# Sequence edits in a minibinder against a Spirochaetia PIN domain nuclease

The target is a PIN domain nuclease from Spirochaetia.

Target sequence: MILVDSSVWIDFFKGKENTIPLIELIENNTICINDLILAELLPSVVHKREKELVELLNSITKLDLVVNWNQITSMQILNLKNGINKVGIPDLIIAQNAIEHGVELFSIDNHFFLMEKIHGYKMYNTKN

Starting binder sequence: SEEQEAENRAEEEAELEGLSAEERVEQIREDMGGIRIIRSKQAKLLKAGTLSNLADRLFRVVYRILKKRLKRLKESLEEEGVEYEPQ

This is the structural model for those sequences.
């Protein structure tokens, strides 16, 4: 399973070529989402009255999201020790969720690539 | 609803705000390219008999979103008298 964050979904809705790997993952039924990512996506989708897109996003396999706040704090402390700055709490929660479920993360946000080096998750490789 | 349509139009106009005419032309080219990509991939999967319901519906939603944005971009450039070459 591959956890797909909102940055990829947003670019996919824009028709960006670099999101084409998402289509293969969808066809192989290997994508997942969580409630935080849904919370980032759904308000704009609902406001624009894209009812079918709301239904489709809610139909994606959802990873259980449990926040361990002590771990979030520790992750940010480790980030700062390694010169990784300005990572928002939502990104920490997404990274923690990927670690907890042992899934790769598909994102275009540079913070996740930086954090991959020192935390226990891997980025999905889109080189094909 | 008419209220939601007016809000959608205002939001779309805000999204265009701050884009130069050149940036809007480039966005048109990107969106046309995106349409070609999703239509090509959808056709390939349909021909192969491997197009899932989820993917098919997502392609159709993306196509609708891109067509709406293209319409707004083209209208904004026409209002400014800007000529451009579609791809």
């Amino acid at each position: 399973m591959i956890l797909v964050d909102s940055s990829v979904w947003i670019d996919f809705f824009k028709g960006k070529e670099n999101t084409i790997p998402l289509i293969e993952l969808i066809e192989n039924n290997t994508i997942c989402i969580n409630d935080l990512i849904l919370a980032e996506l759904l308000p704009s989708v609902v406001h624009k009255r894209e009812k079918e897109l709301v239904e489709l996003l809610n139909s994606i396999t959802k990873l259980d999201l449990v926040v361990n706040w002590n771990q979030i704090t520790s992750m940010q402390i480790l980030n700062l020790k390694n010169g990784i700055n300005k990572v928002g709490i939502p990104d920490l929660i997404i990274a923690q969720n990927a670690i907890e479920h042992g899934v790769e993360l598909f994102s275009i946000d540079n913070h996740f690539f930086l954090m991959e080096k020192i935390h226990g998750y891997k980025m999905y490789n889109t080189k094909n | 609803s008419e209220e939601q349509e007016a809000e959608n139009r205002a939001e779309e106009e805000a999204e265009l705000e701050g884009l130069s005419a050149e940036e809007r032309v480039e966005q048109i080219r990107e969106d046309m390219g995106g349409i070609r990509i999703i239509r090509s991939k959808q056709a390939k999967l349909l021909k192969a008999g491997t197009l899932s319901n989820l993917a098919d519906r997502l392609f159709r939603v993306v196509y609708r979103i891109l067509k709406k944005r293209l319409k707004r971009l083209k209208e904004s450039l026409e209002e400014e008298g800007v000529e451009y070459e579609p791809q």

All structures and binding effects described here are computed predictions that only experiments could confirm.

## 1. p.Ser1Lys and p.Ser52Pro

The binder edits p.Ser1Lys and p.Ser52Pro give a predicted loss against the starting design, which remains the baseline. Binder Ser52, in a loop, hydrogen-bonds to target Glu27 through its backbone and side chain. Proline has neither an amide hydrogen nor a hydroxyl to donate, and the contact disappears. Position 1 has no lasting target contact in either form, so the proline is the likelier cause, although it is not tested alone.

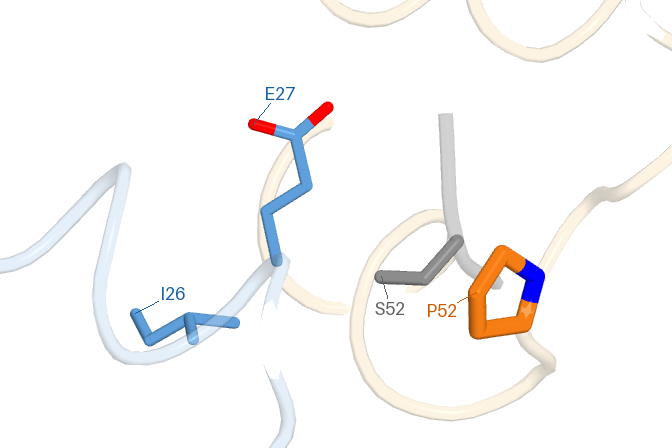
Binder edit p.Ser52Pro, with the old side chain in gray, the new one in orange, and target Ile26 and Glu27 in blue. Only one of the repeated predictions is pictured each time, with dashes for its possible hydrogen bonds; the description keeps to bonds found in a majority of the models.

## 2. p.Leu58Ala

The edit p.Leu58Ala is predicted to destabilize the complex and is discarded. In binder helix 3, Leu58 rests against target Trp9 and Leu56. Alanine touches target Ile26 and Leu56 but no longer reaches Trp9, and binder Arg57 loses its salt bridge to target Glu52. A methyl group probably leaves this hydrophobic patch underfilled.

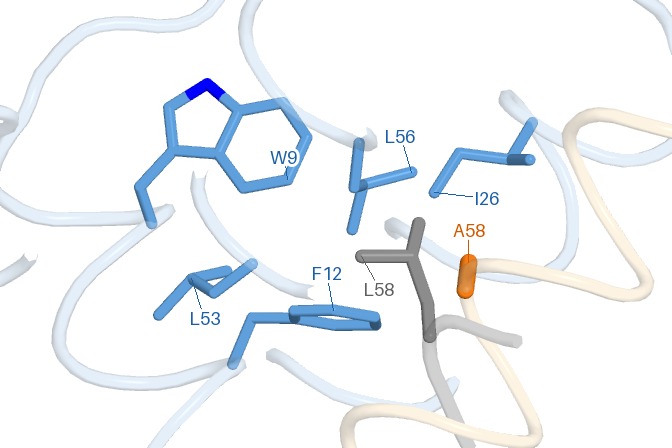
Binder edit p.Leu58Ala with target Trp9, Phe12, Ile26, Leu53 and Leu56.

## 3. p.Asn8Gln and p.Leu45Lys

For p.Asn8Gln with p.Leu45Lys, the predicted effect is strongly negative, and the baseline stands. Beforehand, binder Leu45 in helix 2 lies against target Glu27, while Asn8 in helix 1 has no persistent target contact. Lysine might seem a good partner for glutamate, but the edited binder cannot be placed reliably on the target, so contacts cannot explain the loss or assign it to either edit.

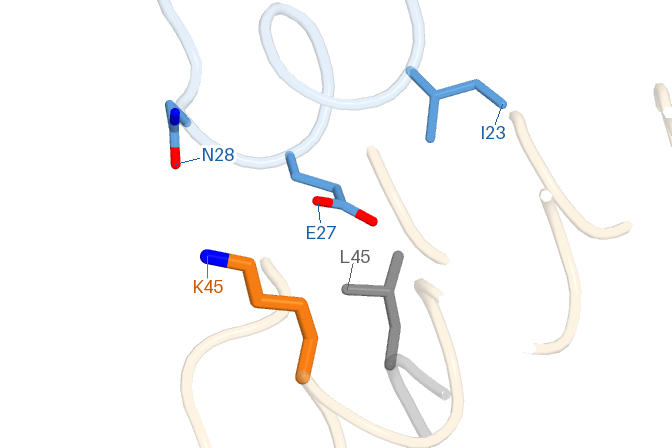
Binder edit p.Leu45Lys with target Ile23, Glu27 and Asn28.

## 4. p.Ala55Asn

The edit p.Ala55Asn is predicted to be harmless, with no clear benefit, and is not kept. Ala55 in binder helix 3 only grazes target Ile26 and Glu27. Asparagine sits against both and hydrogen-bonds to target Glu27 and the Ile23 backbone. The cost of removing water from its amide may cancel the value of these bonds.

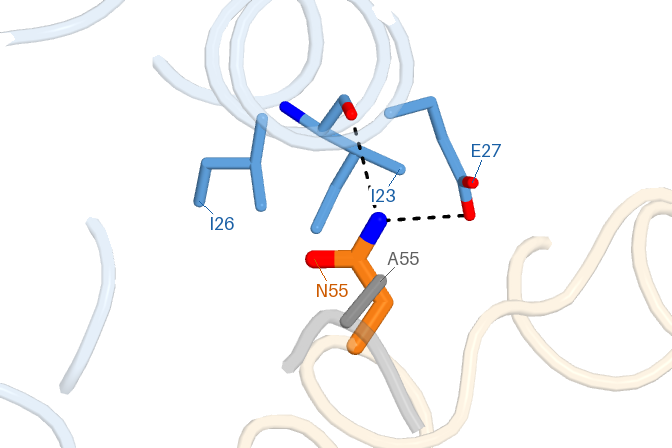
Binder edit p.Ala55Asn with target Ile23, Ile26 and Glu27.

## 5. p.Glu11Leu

Predicted binding is essentially unchanged by p.Glu11Leu, so the baseline stays. Glu11 in binder helix 1 brushes target His47 and Lys48, whereas leucine finds no regular partner. Binder Gln4 also loses touch with target Arg49. These helix 1 contacts appear to contribute little in this pose.

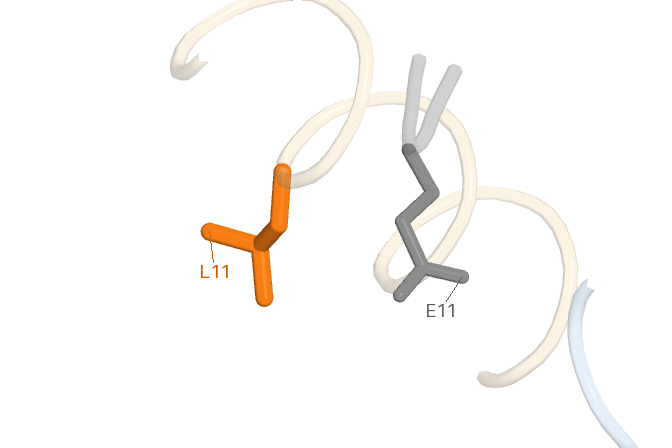
Binder edit p.Glu11Leu, with the old binder laid onto the new pose and no target residue close enough to draw.

## 6. p.Leu51Ala and p.Val62Ala

Together, p.Leu51Ala and p.Val62Ala have a neutral predicted effect and are not carried forward. The binder loop gives up only a marginal contact between its Leu51 and target Glu27. In helix 3, Ala62 still meets target Phe12 and Phe13, as valine does, which may explain the tolerance. Elsewhere, binder Lys41 gains a salt bridge to target Glu27 while binder Arg64 loses its bridge to target Glu52, a possibly even trade.

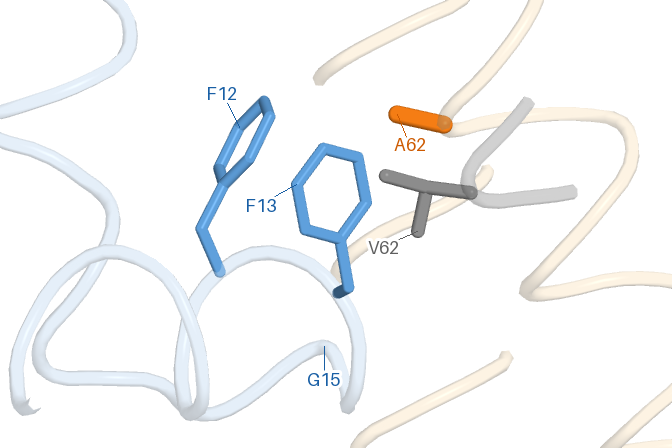
Binder edit p.Val62Ala with target Phe12, Phe13 and Gly15.

## 7. p.Leu54Glu and p.Arg57Pro

The pair p.Leu54Glu and p.Arg57Pro is predicted to be very harmful and is rejected. In the baseline's helix 3, Leu54 contacts target Ile26 and Leu56, and Arg57 lies along target Leu56 while forming salt bridges to Glu52 and Glu55. The variant yields no dependable model of the complex. Plausible causes include a charge placed on a hydrophobic surface, lost salt bridges and a helix disrupted by proline, but this step cannot separate them.

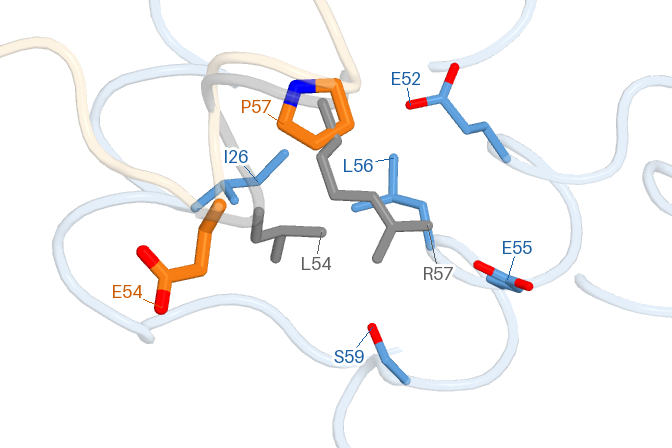
Binder edits p.Arg57Pro and p.Leu54Glu with target Ile26, Glu52, Glu55, Leu56 and Ser59.

## 8. p.Leu16Phe and p.Ile65Met

Combining p.Leu16Phe with p.Ile65Met brings a predicted gain, and both enter the baseline. Ile65 in binder helix 3 contacts target Glu50, and the longer, flexible methionine also reaches target Leu53. Binder Glu11 now settles against target His47. Added hydrophobic packing by Met65 is a reasonable explanation, although Phe16 in binder helix 1, which like leucine has no sustained target contact, could act indirectly.

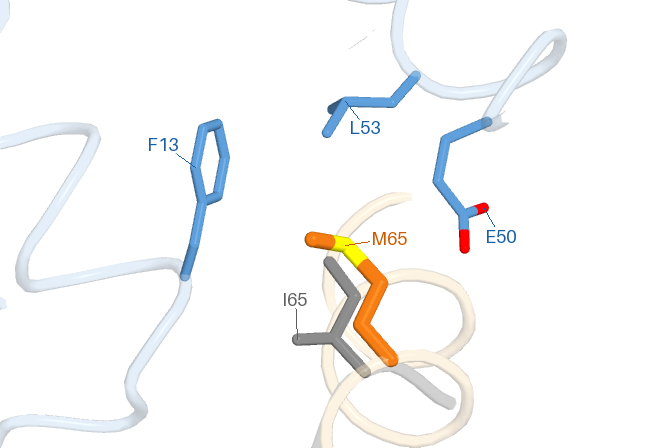
Binder edit p.Ile65Met with target Phe13, Glu50 and Leu53.

## 9. p.Glu7Gln and p.Glu11Lys

The edits p.Glu7Gln and p.Glu11Lys leave predicted binding about level and are not adopted. In binder helix 1, position 7 loses a faint contact with target Arg49, and Lys11 touches target His47 as glutamate does. Tolerance of a charge reversal suggests that charge matters little here.

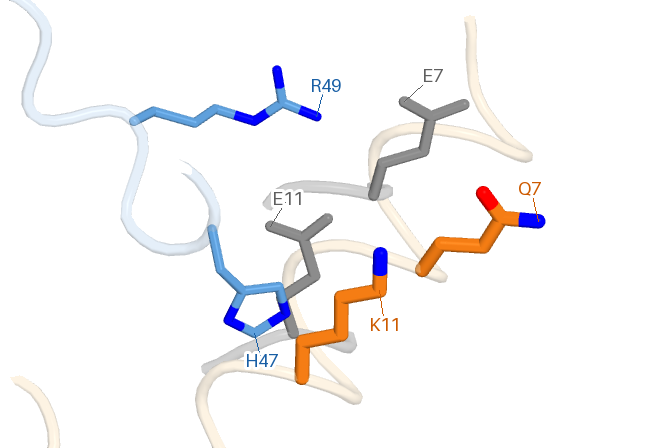
Binder edits p.Glu11Lys and p.Glu7Gln with target His47 and Arg49.

## 10. p.Arg64Val

With p.Arg64Val, the predicted effect is negative, and arginine is retained. From binder helix 3, Arg64 forms salt bridges to target Glu50 and Glu52. The short, uncharged valine makes no lasting target contact, and binder Leu58 also loses a contact that it has with target Phe12 in this baseline. The acidic patch seems to favor a long, positive side chain.

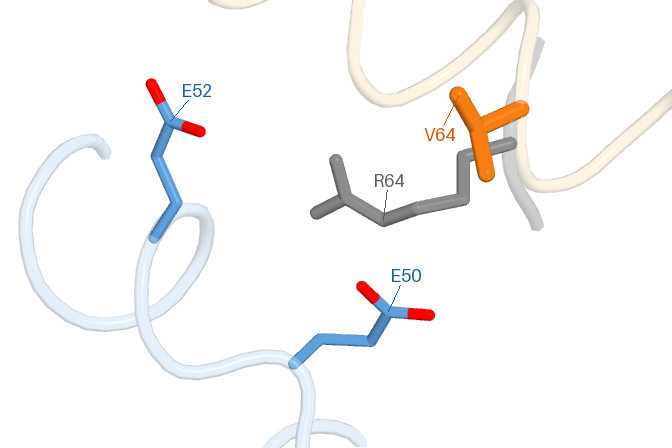
Binder edit p.Arg64Val with target Glu50 and Glu52.

## 11. p.Gly33Lys and p.Lys41Thr

The edits p.Gly33Lys and p.Lys41Thr are jointly predicted to stabilize the complex and join the baseline. Both lie in binder helix 2. Position 33 has no consistent target partner before or after, position 41 touches target Ile20 in both forms, and binder Glu11 loses contact with target His47. The contacts do not explain the gain. Replacing a flexible glycine may steady the helix, but neither edit is isolated.

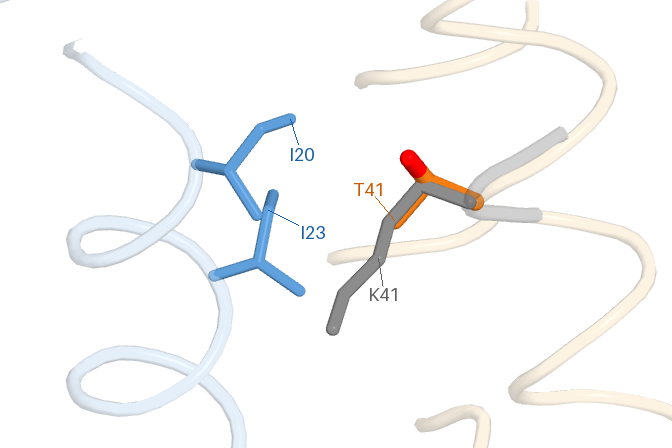
Binder edit p.Lys41Thr with target Ile20 and Ile23.

## 12. p.Leu66Ala

The edit p.Leu66Ala produces a predicted loss and is dropped. Leu66 in binder helix 3 leans on target Lys14, which alanine fails to reach. Binder Thr41 also parts from target Ile20, although binder Glu11 regains target His47. Leucine's bulk probably helps to seat this part of the helix.

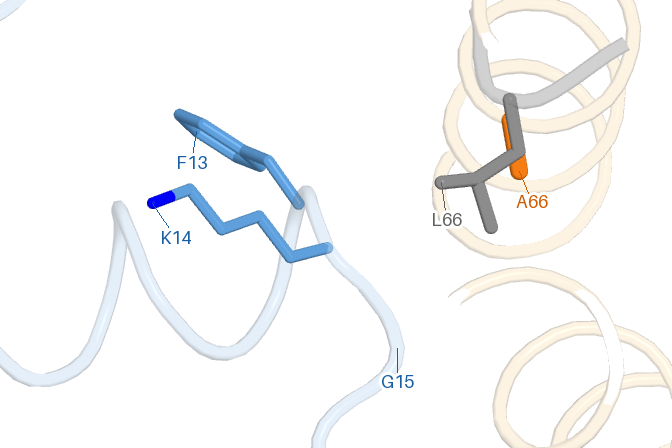
Binder edit p.Leu66Ala with target Phe13, Lys14 and Gly15.

## 13. p.Gly34Leu

The edit p.Gly34Leu is predicted to be helpful and becomes part of the baseline. Gly34 in binder helix 2 only skims target Lys14 and Gly15, whereas leucine fits against target Phe12, Gly15, Ile20 and Ile23. Covering this largely hydrophobic surface is the likely source of the gain, perhaps aided by a firmer helix.

The binder also shifts on the target. Its Gln4 and Asn8 gain hydrogen bonds to the backbones of target His47 and Lys48, respectively, while its Glu30 loses a salt bridge to target Lys16. The benefit belongs to one edit, but may arise partly from this wider rearrangement.

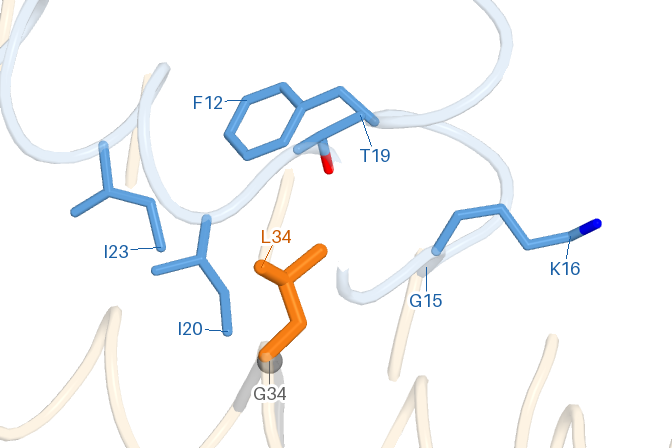
Binder edit p.Gly34Leu, with the old binder laid onto the new pose, and target Phe12, Gly15, Lys16, Thr19, Ile20 and Ile23.

## 14. p.Leu54Tyr and p.Arg57Thr

Introducing p.Leu54Tyr and p.Arg57Thr causes a large predicted loss, and neither is kept. Binder Leu54 now has only glancing contact with target Leu56 and Ser59, while binder Arg57 still pairs with target Glu52 and Glu55. The variant's placement is too uncertain to read contacts from. As in step 7, removal of Arg57 is a plausible cause, this time without proline, but position 54 changes in both steps and may share responsibility.

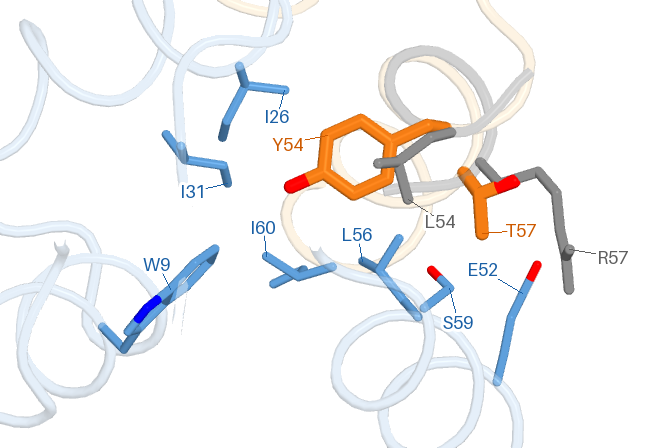
Binder edits p.Leu54Tyr and p.Arg57Thr with target residues including Trp9, Ile26, Glu52, Leu56 and Ser59.

## 15. p.Thr41Lys and p.Ser52Gly

For p.Thr41Lys with p.Ser52Gly, no appreciable change is predicted, and the baseline holds. Binder Lys41 keeps threonine's current contacts with target Ile23 and Glu27 and adds a salt bridge to Glu27. This may be offset as binder Leu34 and Leu45 lose contact with target Ile23 and Glu27, respectively. Unlike in step 1, binder Ser52 is already disengaged from the target, so glycine removes no interface bond.

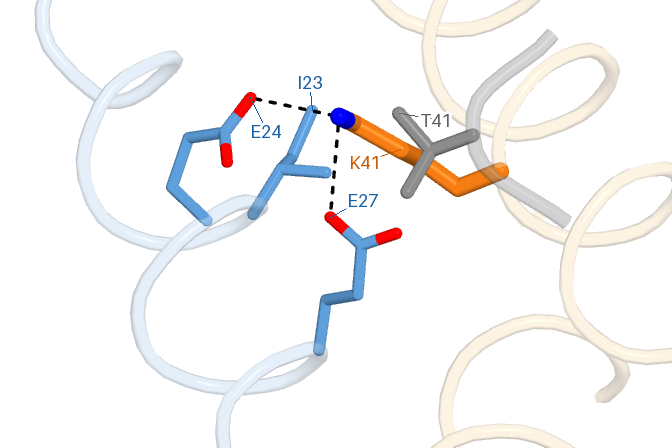
Binder edit p.Thr41Lys with target Ile23, Glu24 and Glu27.

## 16. p.Leu34Asn and p.Phe59Tyr

The combination of p.Leu34Asn and p.Phe59Tyr is predicted to destabilize the complex and is set aside. Binder Asn34 hydrogen-bonds to the backbone of target Lys14 and still touches Gly15, but gives up Phe12, Ile20 and Ile23. In helix 3, binder Tyr59 keeps target Ile23 and exchanges Ile26 for Phe12. The pose moves, and binder Gln4 and Asn8 lose their hydrogen bonds to the target backbone. Lost hydrophobic packing at position 34 would agree with step 13, although the tyrosine may also contribute.

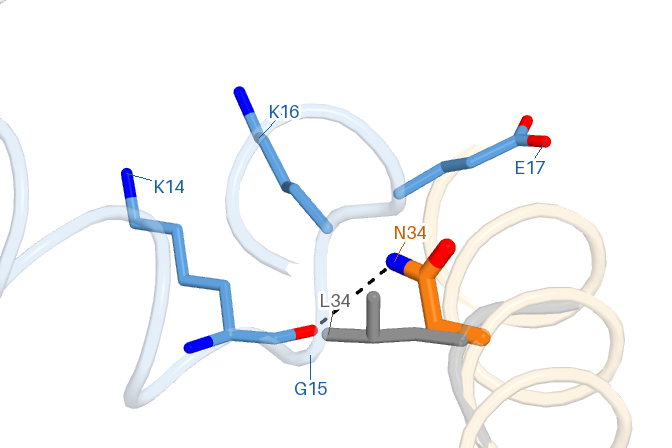
Binder edit p.Leu34Asn, with the old binder laid onto the new pose, and target Lys14, Gly15, Lys16 and Glu17.

## Final design and target preferences

The best design is the baseline from step 13, carrying p.Leu16Phe, p.Gly33Lys, p.Gly34Leu, p.Lys41Thr and p.Ile65Met. It shows a large predicted gain over the start, and its interface is modelled with confidence.

Final binder sequence: SEEQEAENRAEEEAEFEGLSAEERVEQIREDMKLIRIIRSTQAKLLKAGTLSNLADRLFRVVYRMLKKRLKRLKESLEEEGVEYEPQ

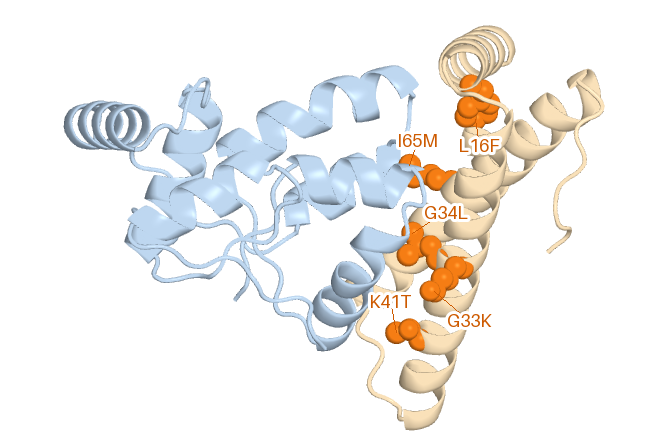
The whole final complex, with the target in pale blue, the binder in pale orange and side chains that differ from the start as orange spheres.

The predictions favor a binder whose helices 2 and 3 cover the target's hydrophobic face with sizeable nonpolar side chains. Single edits support binder Leu34 against target Phe12, Ile20 and Ile23, binder Leu58 against target Trp9 and Leu56, and binder Leu66 near target Lys14 and Gly15. Binder Met65, reaching target Leu53, is supported only as part of a pair. Beside this face, long positive side chains suit the target's glutamates: binder Arg64 at Glu50 and, less certainly, binder Arg57 at Glu52 and Glu55.

Binder position 11 tolerates varied chemistry, and extra polar bonds to target Glu27 bring no clear predicted gain. The predictions argue against shortening binder Leu58, Arg64 or Leu66, leaving position 34 as glycine or probably making it polar, and replacing Leu54 and Arg57 together. Paired edits also counsel caution with lysine at binder position 45, and with proline at position 52 while that loop hydrogen-bonds to the target.